Fitting a nanobody to a cysteine-rich CPCC domain

How can a binder grip a surface where nonpolar side chains sit among charges of both signs? Covering the former can be favorable, but burying the latter without partners is costly. That is the problem posed by the loops and helical edge of this cysteine-rich CPCC domain-containing protein from Tenericutes bacterium ADurb.BinA124. All structures and binding effects here are inferred by computation, not observed.

Target: MEEQRIKDGMKECMVCHNFTLPKKSKFEICEICKWQNDEVAHDNPDEPSGGPNEMSLNEARKAWREGRPIK

Starting nanobody: QVQLQESGGGLVEAGGSLRLSCLGSGLVSSLIWMGWFRQAPGKEREFVASILTRNNTTNYADSVKGRFTISRDNAKNTVYLQMSSLKPEDTAVYYCAGVESFLDWVWGQGTQVTVSS

Predicted complex (target, then binder):
């Protein structure tokens, strides 16, 4: 399981790796890539979680690396 | 509306350096993220480097860390990619990109970088 890092009081978005989330947030949307933080998606990164994101974590990471929108 | 235009591409020998520029025009204050992507022939487009506009925090692809530096000149609405220790595998079309609120991507036209051995 990959841990979200904390830097300068902000939590890492697990898609774009910018520190855009409040430290205690579990469900905030990353202002940059628009991925919504979701522990279920992080725990099962190859499967859509059934939550707010249509993509799995790894699908979203590939989209971001290629400059495509995240859903 | 925002437009982005790259410049500075060209032919360079391996081990050499090149600086790319990305000039923004229009409503550049709407961009919250700016970055560089590249695409080599027959390959998927890939992230290279980025900078957050609010605090200039940078990120780099592992393949370019320590060799490339992204920076921003806010007074000139320009983002730079300083490329050093260039390798033939860095050969690609380099695209400047930006993100506005709510997933609006803005793209430049691309500039060719060719690294000869």
């Amino acid at each position: 399981m990959e841990e979200q890092r904390i830097k300068d009081g902000m939590k890492e978005c697990m898609v774009c790796h910018n520190f855009t989330l409040p430290k205690k947030s579990k469900f905030e949307i990353c202002e940059i890539c628009k991925w919504q933080n979701d522990e279920v998606a992080h725990d099962n990164p190859d499967e859509p979680s059934g939550g707010p994101n249509e993509m799995s974590l790894n699908e979203a990471r590939k989209a971001w690396r290629e400059g495509r929108p995240i859903k | 509306q925002v437009q982005l235009q790259e410049s500075g591409g060209g032919l360079v020998e391996a081990g050499g350096s090149l600086r790319l520029s990305c000039l923004g025009s229009g409503l550049v204050s709407s961009l919250i993220w700016m970055g560089w992507f590249r695409q080599a022939p027959g390959k998927e487009r890939e992230f290279v480097a980025s900078i957050l506009t609010r605090n200039n925090t940078t990120n780099y692809a592992d393949s370019v860390k320590g060799r490339f530096t992204i920076s921003r000149d806010n007074a000139k609405n320009t983002v730079y990619l300083q490329m050093s220790s260039l390798k033939p595998e860095d050969t690609a079309v380099y695209y400047c990109a930006g993100v506005e609120s709510f997933l609006d991507w803005v793209w430049g036209q691309g500039t060719q970088v060719t690294v000869s051995s």

Numbering is sequential along each chain, and CDR1 to CDR3 are the nanobody's variable loops. Every replacement is in the binder. Each mutant is made from and compared with the reference, the best design so far. The first reference is the starting nanobody, whose position on the target is uncertain.

Q: What comes of changing isoleucine 32 to threonine, arginine 54 to histidine and leucine 103 to isoleucine?

A: The combination is expected to hurt. It alters all three CDRs, but neither design docks reliably, so contacts cannot explain the loss.

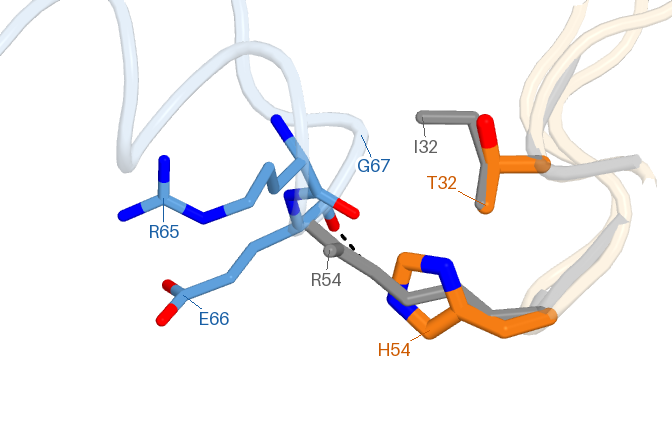
Arginine 54 to histidine and isoleucine 32 to threonine, with old side chains gray, new ones orange, and target Arg65, Glu66 and Gly67 blue. The close-ups each come from a single predicted structure, whose polar contacts are dashed; only those that persist from model to model count as bonds in the text.

Q: How does leucine 52 to lysine fare in CDR2?

A: It is predicted to weaken binding. A nonpolar side chain becomes charged, but its surroundings are uncertain in both designs.

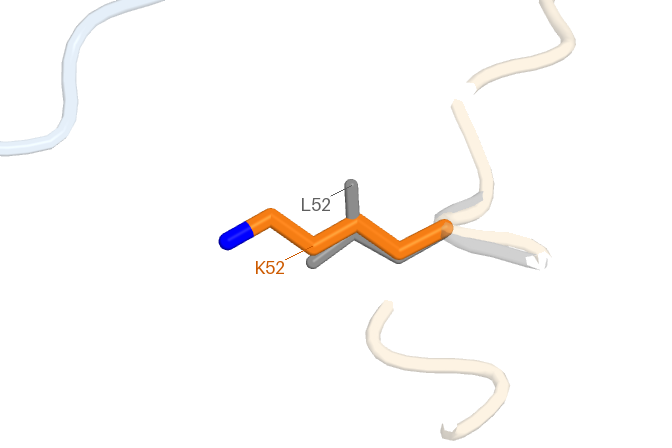
Leucine 52 to lysine, with no target residue near enough to draw.

Q: What about isoleucine 32 to valine, tryptophan 33 to tyrosine and asparagine 59 to serine?

A: The predicted effect is negative. All three side chains shrink, in CDR1 and CDR2, with no dependable placement to show which matters.

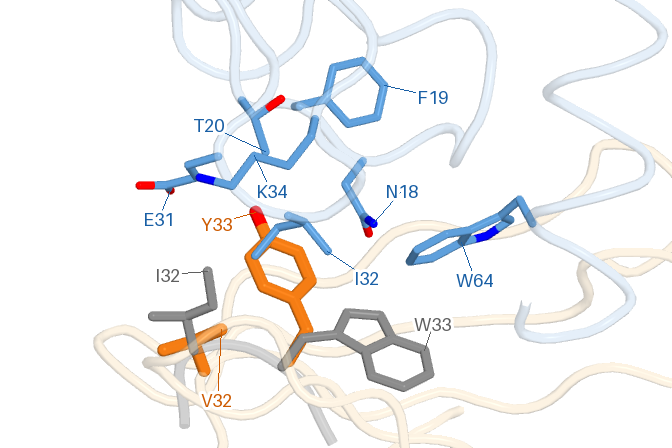
Tryptophan 33 to tyrosine and isoleucine 32 to valine, near target Glu31, Ile32 and Trp64.

Q: What does valine 99 to serine do in CDR3?

A: This is expected to reduce affinity. A small hydroxyl-bearing side chain replaces a branched hydrocarbon, and the docking remains unresolved.

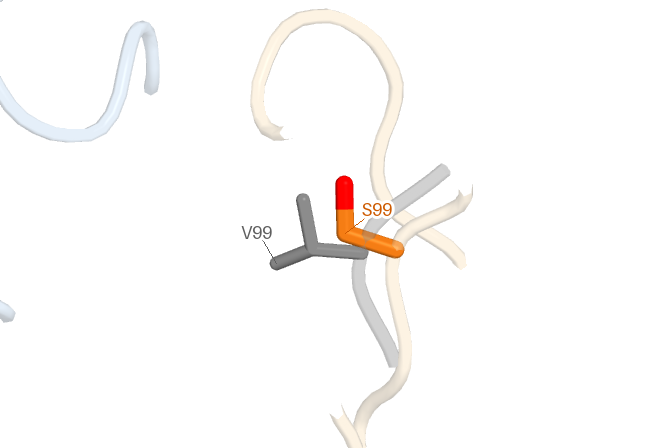
Valine 99 to serine, with no target residue in view.

Q: And next door, glutamate 100 to aspartate?

A: Binding is predicted to weaken. The charge stays on a shorter side chain, but there are no trustworthy contacts to interpret.

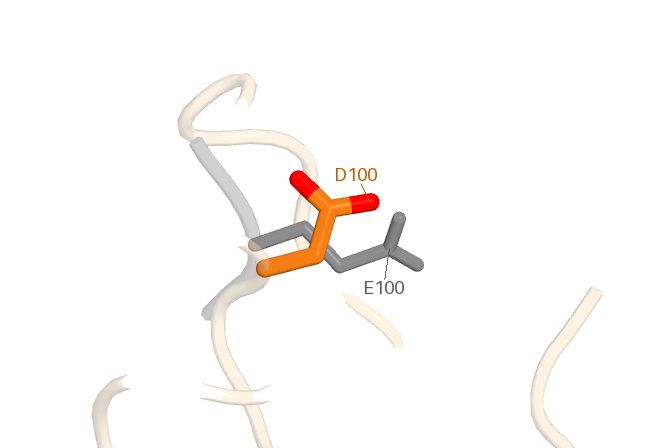
Glutamate 100 to aspartate, with no target residue nearby.

Q: What follows from leucine 103 to serine in CDR3?

A: It is expected to help, and this mutant becomes the reference. The nanobody now has a credible placement, although Ser103 makes no consistent contact with the target. The benefit may be indirect, with a small polar residue letting the loop settle where leucine does not.

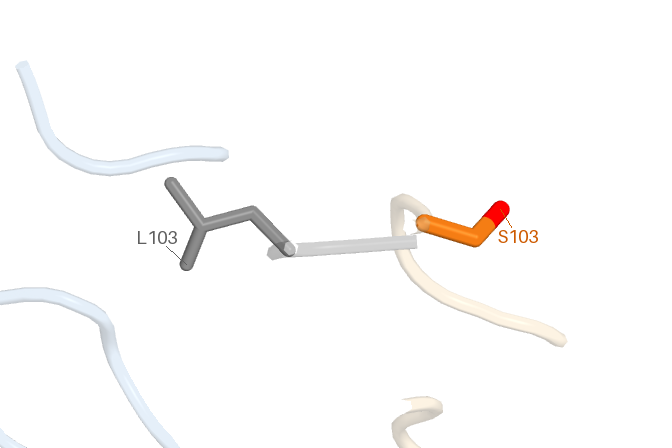
Leucine 103 to serine, with no target residue close enough to show.

Q: How does the mutant with serine 101 to aspartate compare?

A: Its affinity is expected to fall. In CDR3, Ser101 grazes target Lys34, which might seem a natural partner for an acid, but the mutant has no reliable placement. Repulsion from the binder's Glu100 or the target's Glu31 is one possible reason.

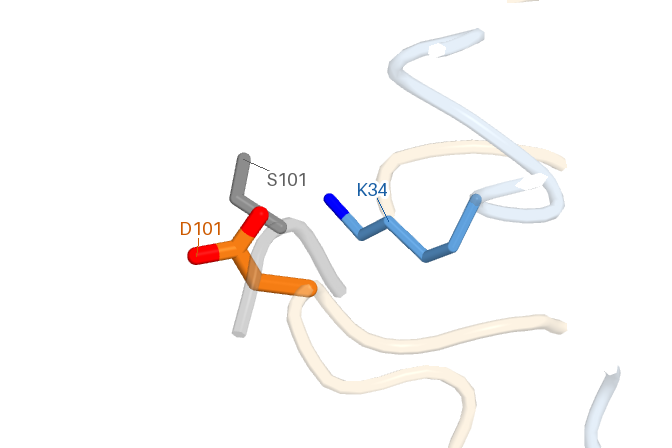
Serine 101 to aspartate, beside target Lys34.

Q: What happens with valine 99 to phenylalanine?

A: The predicted effect is strongly negative. Val99 lightly brushes target Ile32, Lys34 and Trp64, and with phenylalanine the docking becomes uncertain. Since serine also fared worse, this spot may favor a side chain both compact and nonpolar.

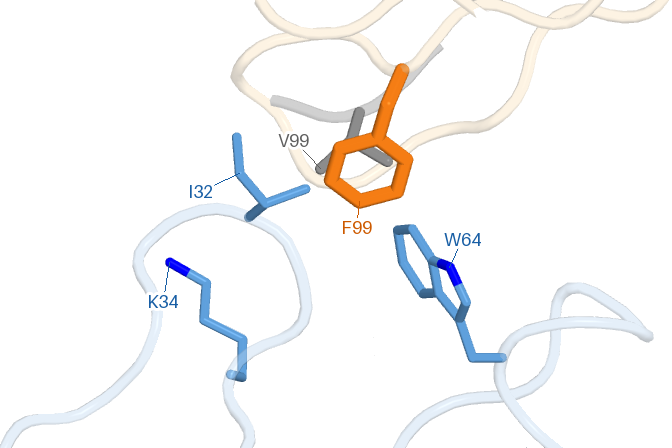
Valine 99 to phenylalanine, among target Ile32, Lys34 and Trp64.

Q: What is the effect of isoleucine 32 to arginine in CDR1?

A: It is expected to hurt. The binder's isoleucine rests against target Glu31 and Ile32. Arginine could in principle pair with that glutamate, but no convincing complex emerges, suggesting that nonpolar packing is worth more here.

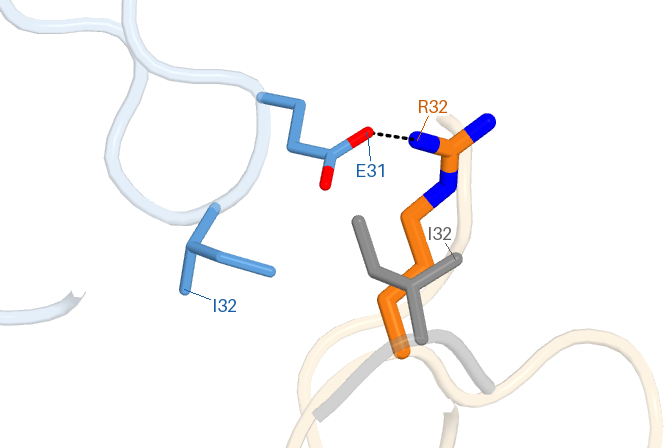
Isoleucine 32 to arginine, next to target Glu31 and Ile32.

Q: What of isoleucine 32 to asparagine, tryptophan 33 to asparagine and asparagine 59 to leucine?

A: Together they are predicted to weaken binding greatly. In the reference, the CDR1 pair covers target Glu31, Ile32 and Trp64, while Asn59 skims target Cys16, His17 and Asn18. The mutant's placement is unreliable, plausibly because CDR1 loses hydrophobic surface, though the replacements cannot be separated.

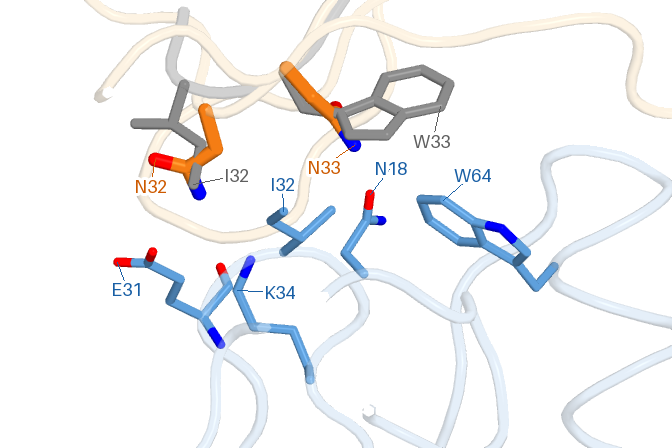
Tryptophan 33 and isoleucine 32 each to asparagine, near target Glu31, Ile32 and Trp64.

Q: What does tryptophan 33 to lysine do on its own?

A: It is expected to reduce affinity sharply. Trp33 lies against target Ile32 and Trp64, and lysine leaves the complex ill defined. A flexible, charged chain is probably a poor substitute for a broad ring on this hydrophobic patch.

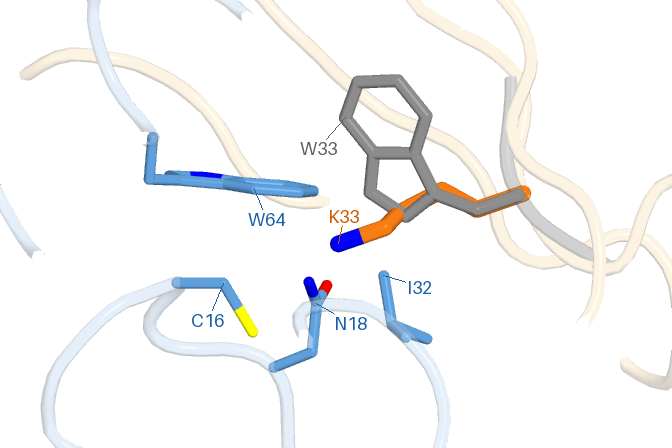
Tryptophan 33 to lysine, facing target Ile32 and Trp64.

Q: How do asparagine 59 to valine, glutamate 100 to arginine and aspartate 104 to serine work together?

A: Their predicted effect is negative. Beforehand, Asn59 is at the edge of target Cys16, His17 and Asn18, Glu100 just reaches target Lys34, and Asp104 has no regular partner. Afterward the docking is uncertain. A more positive CDR3 may sit badly near Lys34, but no replacement is isolated.

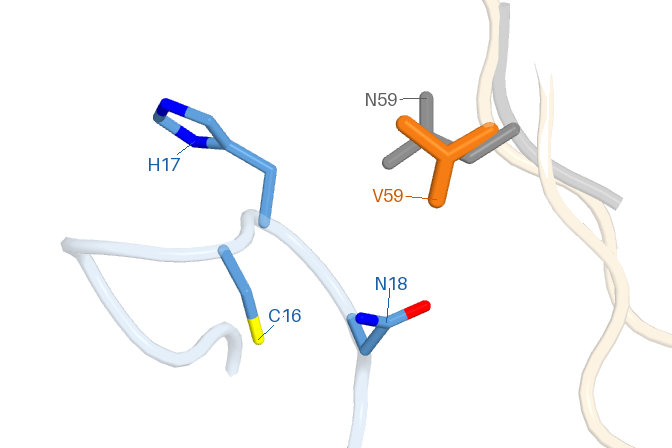
Asparagine 59 to valine, beside target Cys16, His17 and Asn18.

Q: What about glutamate 100 to isoleucine?

A: This is expected to enhance affinity, and the new reference carries Ile100 with Ser103. Glutamate's slight contact with target Lys34 goes, and isoleucine finds no lasting partner. However, binder Phe102 now packs against target Ile29 and Cys30 and makes a backbone-to-backbone hydrogen bond with Glu31, while binder Leu52 eases off target Ile32. An uncharged, branched residue may help by reshaping CDR3.

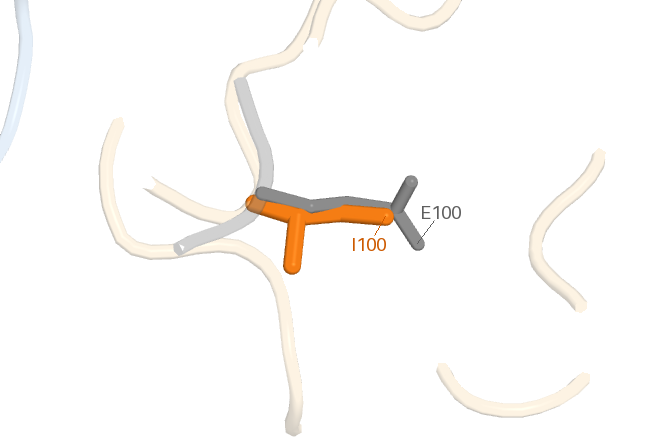
Glutamate 100 to isoleucine, with no target residue within drawing range.

Q: What results from leucine 52 to threonine, serine 103 to arginine and tryptophan 105 to tyrosine?

A: The set is expected to hurt badly. In this reference, Ser103 hydrogen-bonds to the target backbone at Ile32, Cys33 and Ile70 and lies against Pro69. Trp105, also in CDR3, covers target Trp64, Gly67 and Pro69 and hydrogen-bonds to the Gly67 backbone. Leu52 only grazes target Asn18 and Ile32. The mutant cannot be placed reliably; arginine may be too bulky for the serine's niche, though the other replacements could contribute.

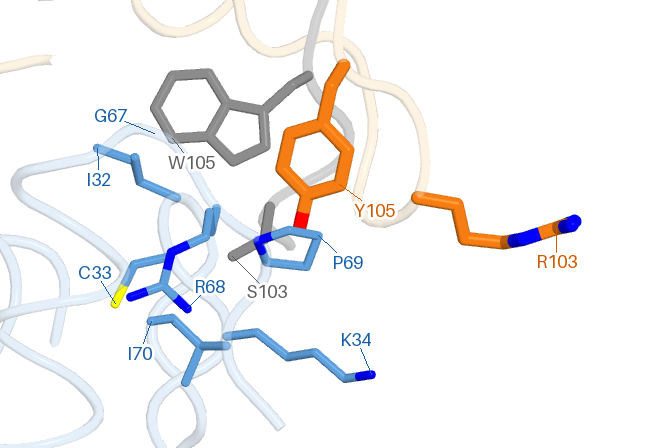
Tryptophan 105 to tyrosine and serine 103 to arginine, near target Ile32, Cys33, Gly67 and Pro69.

Q: And isoleucine 32 to asparagine, phenylalanine 102 to lysine and tryptophan 105 to tyrosine?

A: Much weaker binding is predicted, with no dependable docking. Phe102 spans target Ile29, Cys30, Glu31 and Lys34 in the reference, so lysine would trade a ring for a charge near another lysine. The packing at binder positions 32 and 105 is also at stake, and the blame cannot be divided.

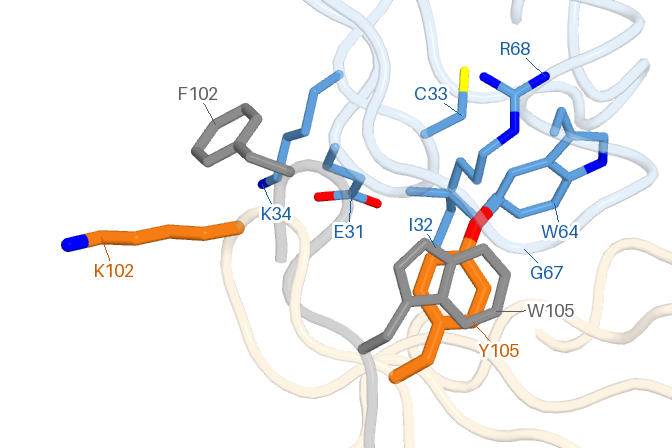
Phenylalanine 102 to lysine and tryptophan 105 to tyrosine, near target Glu31, Lys34 and Trp64.

Q: How does a mutant with tryptophan 33 to threonine, leucine 52 to valine and valine 99 to lysine fare?

A: Its affinity is expected to drop steeply. All three original residues meet target Ile32, the tryptophan most closely, and Trp33 and Val99 also reach target Trp64. The mutant's position is uncertain, consistent with that patch needing nonpolar cover.

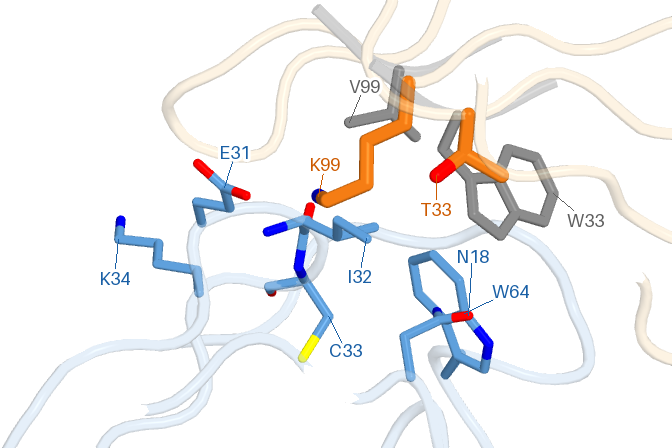
Tryptophan 33 to threonine and valine 99 to lysine, around target Ile32 and Trp64.

Q: What comes of threonine 57 to asparagine, asparagine 59 to isoleucine and tryptophan 105 to lysine?

A: The predicted effect is strongly positive, and all three enter the reference. In CDR2, position 57 still only brushes target Lys7, while Ile59 exchanges a hydrogen bond with target Asn18 for packing against His17 and Asn18. Lys105 keeps contact with target Trp64 but gives up Gly67 and Pro69.

Elsewhere, binder Ser101 gains a hydrogen bond to target Glu31, and binder Asp104 forms a salt bridge with target Lys34. Phe102 leaves that lysine, Ser103 loses its backbone bond to target Ile32, and framework Glu44 loses a salt bridge to target Lys62. The gain may lie in this broader rearrangement, and no single replacement can claim it.

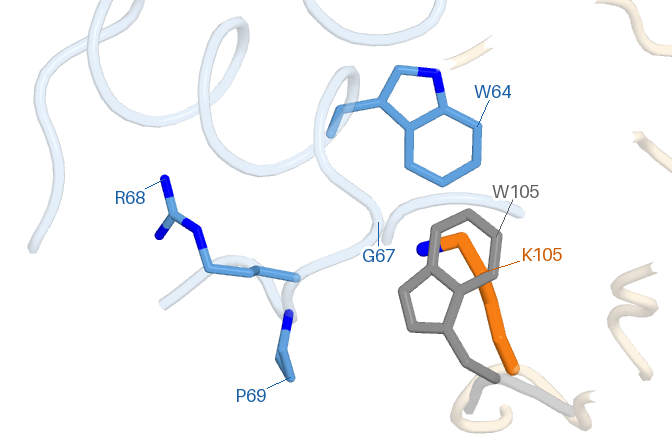
Tryptophan 105 to lysine, beside target Trp64, Gly67 and Pro69.

Q: What happens with arginine 54 to glycine, asparagine 57 to tyrosine and lysine 105 to tryptophan?

A: This combination is predicted to weaken binding. Tyr57 packs against target Lys7 and Phe19, and Trp105 adds target Gly67 to the Trp64 contact. Binder Leu52 closes on target Asn18 and Ile32, and framework Arg45 bonds to the Gly67 backbone. But glycine forfeits Arg54's hydrogen bond to the target Phe19 backbone, and the Ser101 and Asp104 links to target Glu31 and Lys34 disappear. Those polar losses may outweigh the added packing.

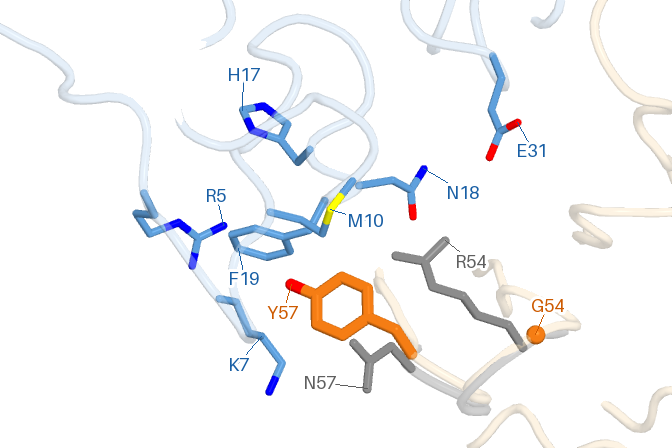
Asparagine 57 to tyrosine and arginine 54 to glycine, near target Lys7, Asn18 and Phe19.

Q: What does lysine 105 to glutamine do?

A: It is expected to reduce affinity greatly. Glutamine still leans on target Trp64 and adds a hydrogen bond to its backbone. In the framework, Phe37 shifts from target Glu66 and Gly67 to Arg65, and Glu44 leaves Glu66 for salt bridges with target Lys62 and Arg65. The contacts do not readily explain the loss, though lysine's charge or reach may favor a better seating.

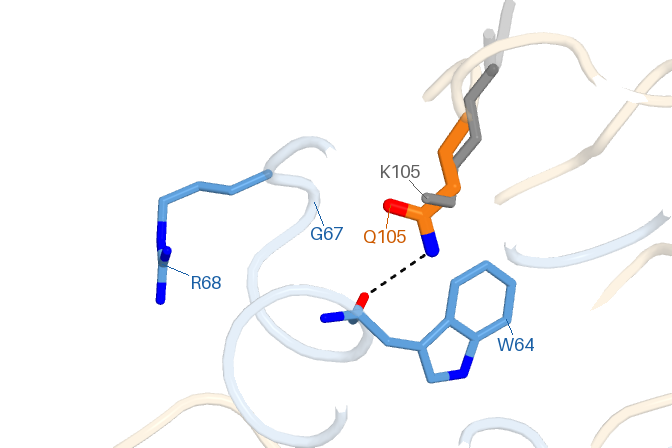
Lysine 105 to glutamine, beside target Trp64, Gly67 and Arg68.

The best design overall carries threonine 57 to asparagine, asparagine 59 to isoleucine, glutamate 100 to isoleucine, leucine 103 to serine and tryptophan 105 to lysine. It has a confidently modelled interface and is predicted to bind far better than the start.

Final nanobody: QVQLQESGGGLVEAGGSLRLSCLGSGLVSSLIWMGWFRQAPGKEREFVASILTRNNNTIYADSVKGRFTISRDNAKNTVYLQMSSLKPEDTAVYYCAGVISFSDKVWGQGTQVTVSS

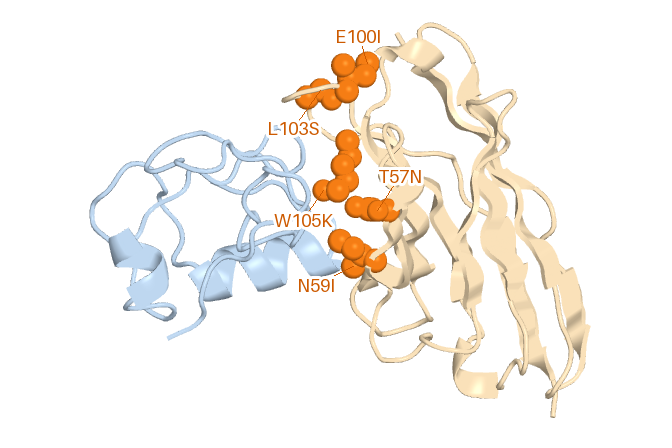
The final complex, with the target pale blue, the binder pale orange and side chains that differ from the start as orange spheres.

The predictions favor nonpolar cover around the target's Ile32 and Trp64, supplied by the binder's Ile32, aromatic Trp33 and compact Val99. In CDR3 they favor uncharged Ile100, small Ser103, the Phe102 ring along target Ile29 to Glu31, and Lys105 against target Trp64. The preferred design adds polar links from Ser101 to target Glu31, Asp104 to target Lys34, and Arg54 to the target Phe19 backbone. Its Ile59 packs on target His17 and Asn18, though that contribution is not isolated. Framework Phe37, Glu44, Arg45, Phe47 and Trp107 meet target Arg65 to Gly67, with Glu44 close to the like charge of Glu66.

The predictions disfavor positive charge at binder positions 32, 33 and 52, a bulky ring or serine at 99, aspartate at 100 or 101, and glutamine at 105. They also caution against adding a hydrogen bond or extra packing without checking what shifts across the rest of the interface.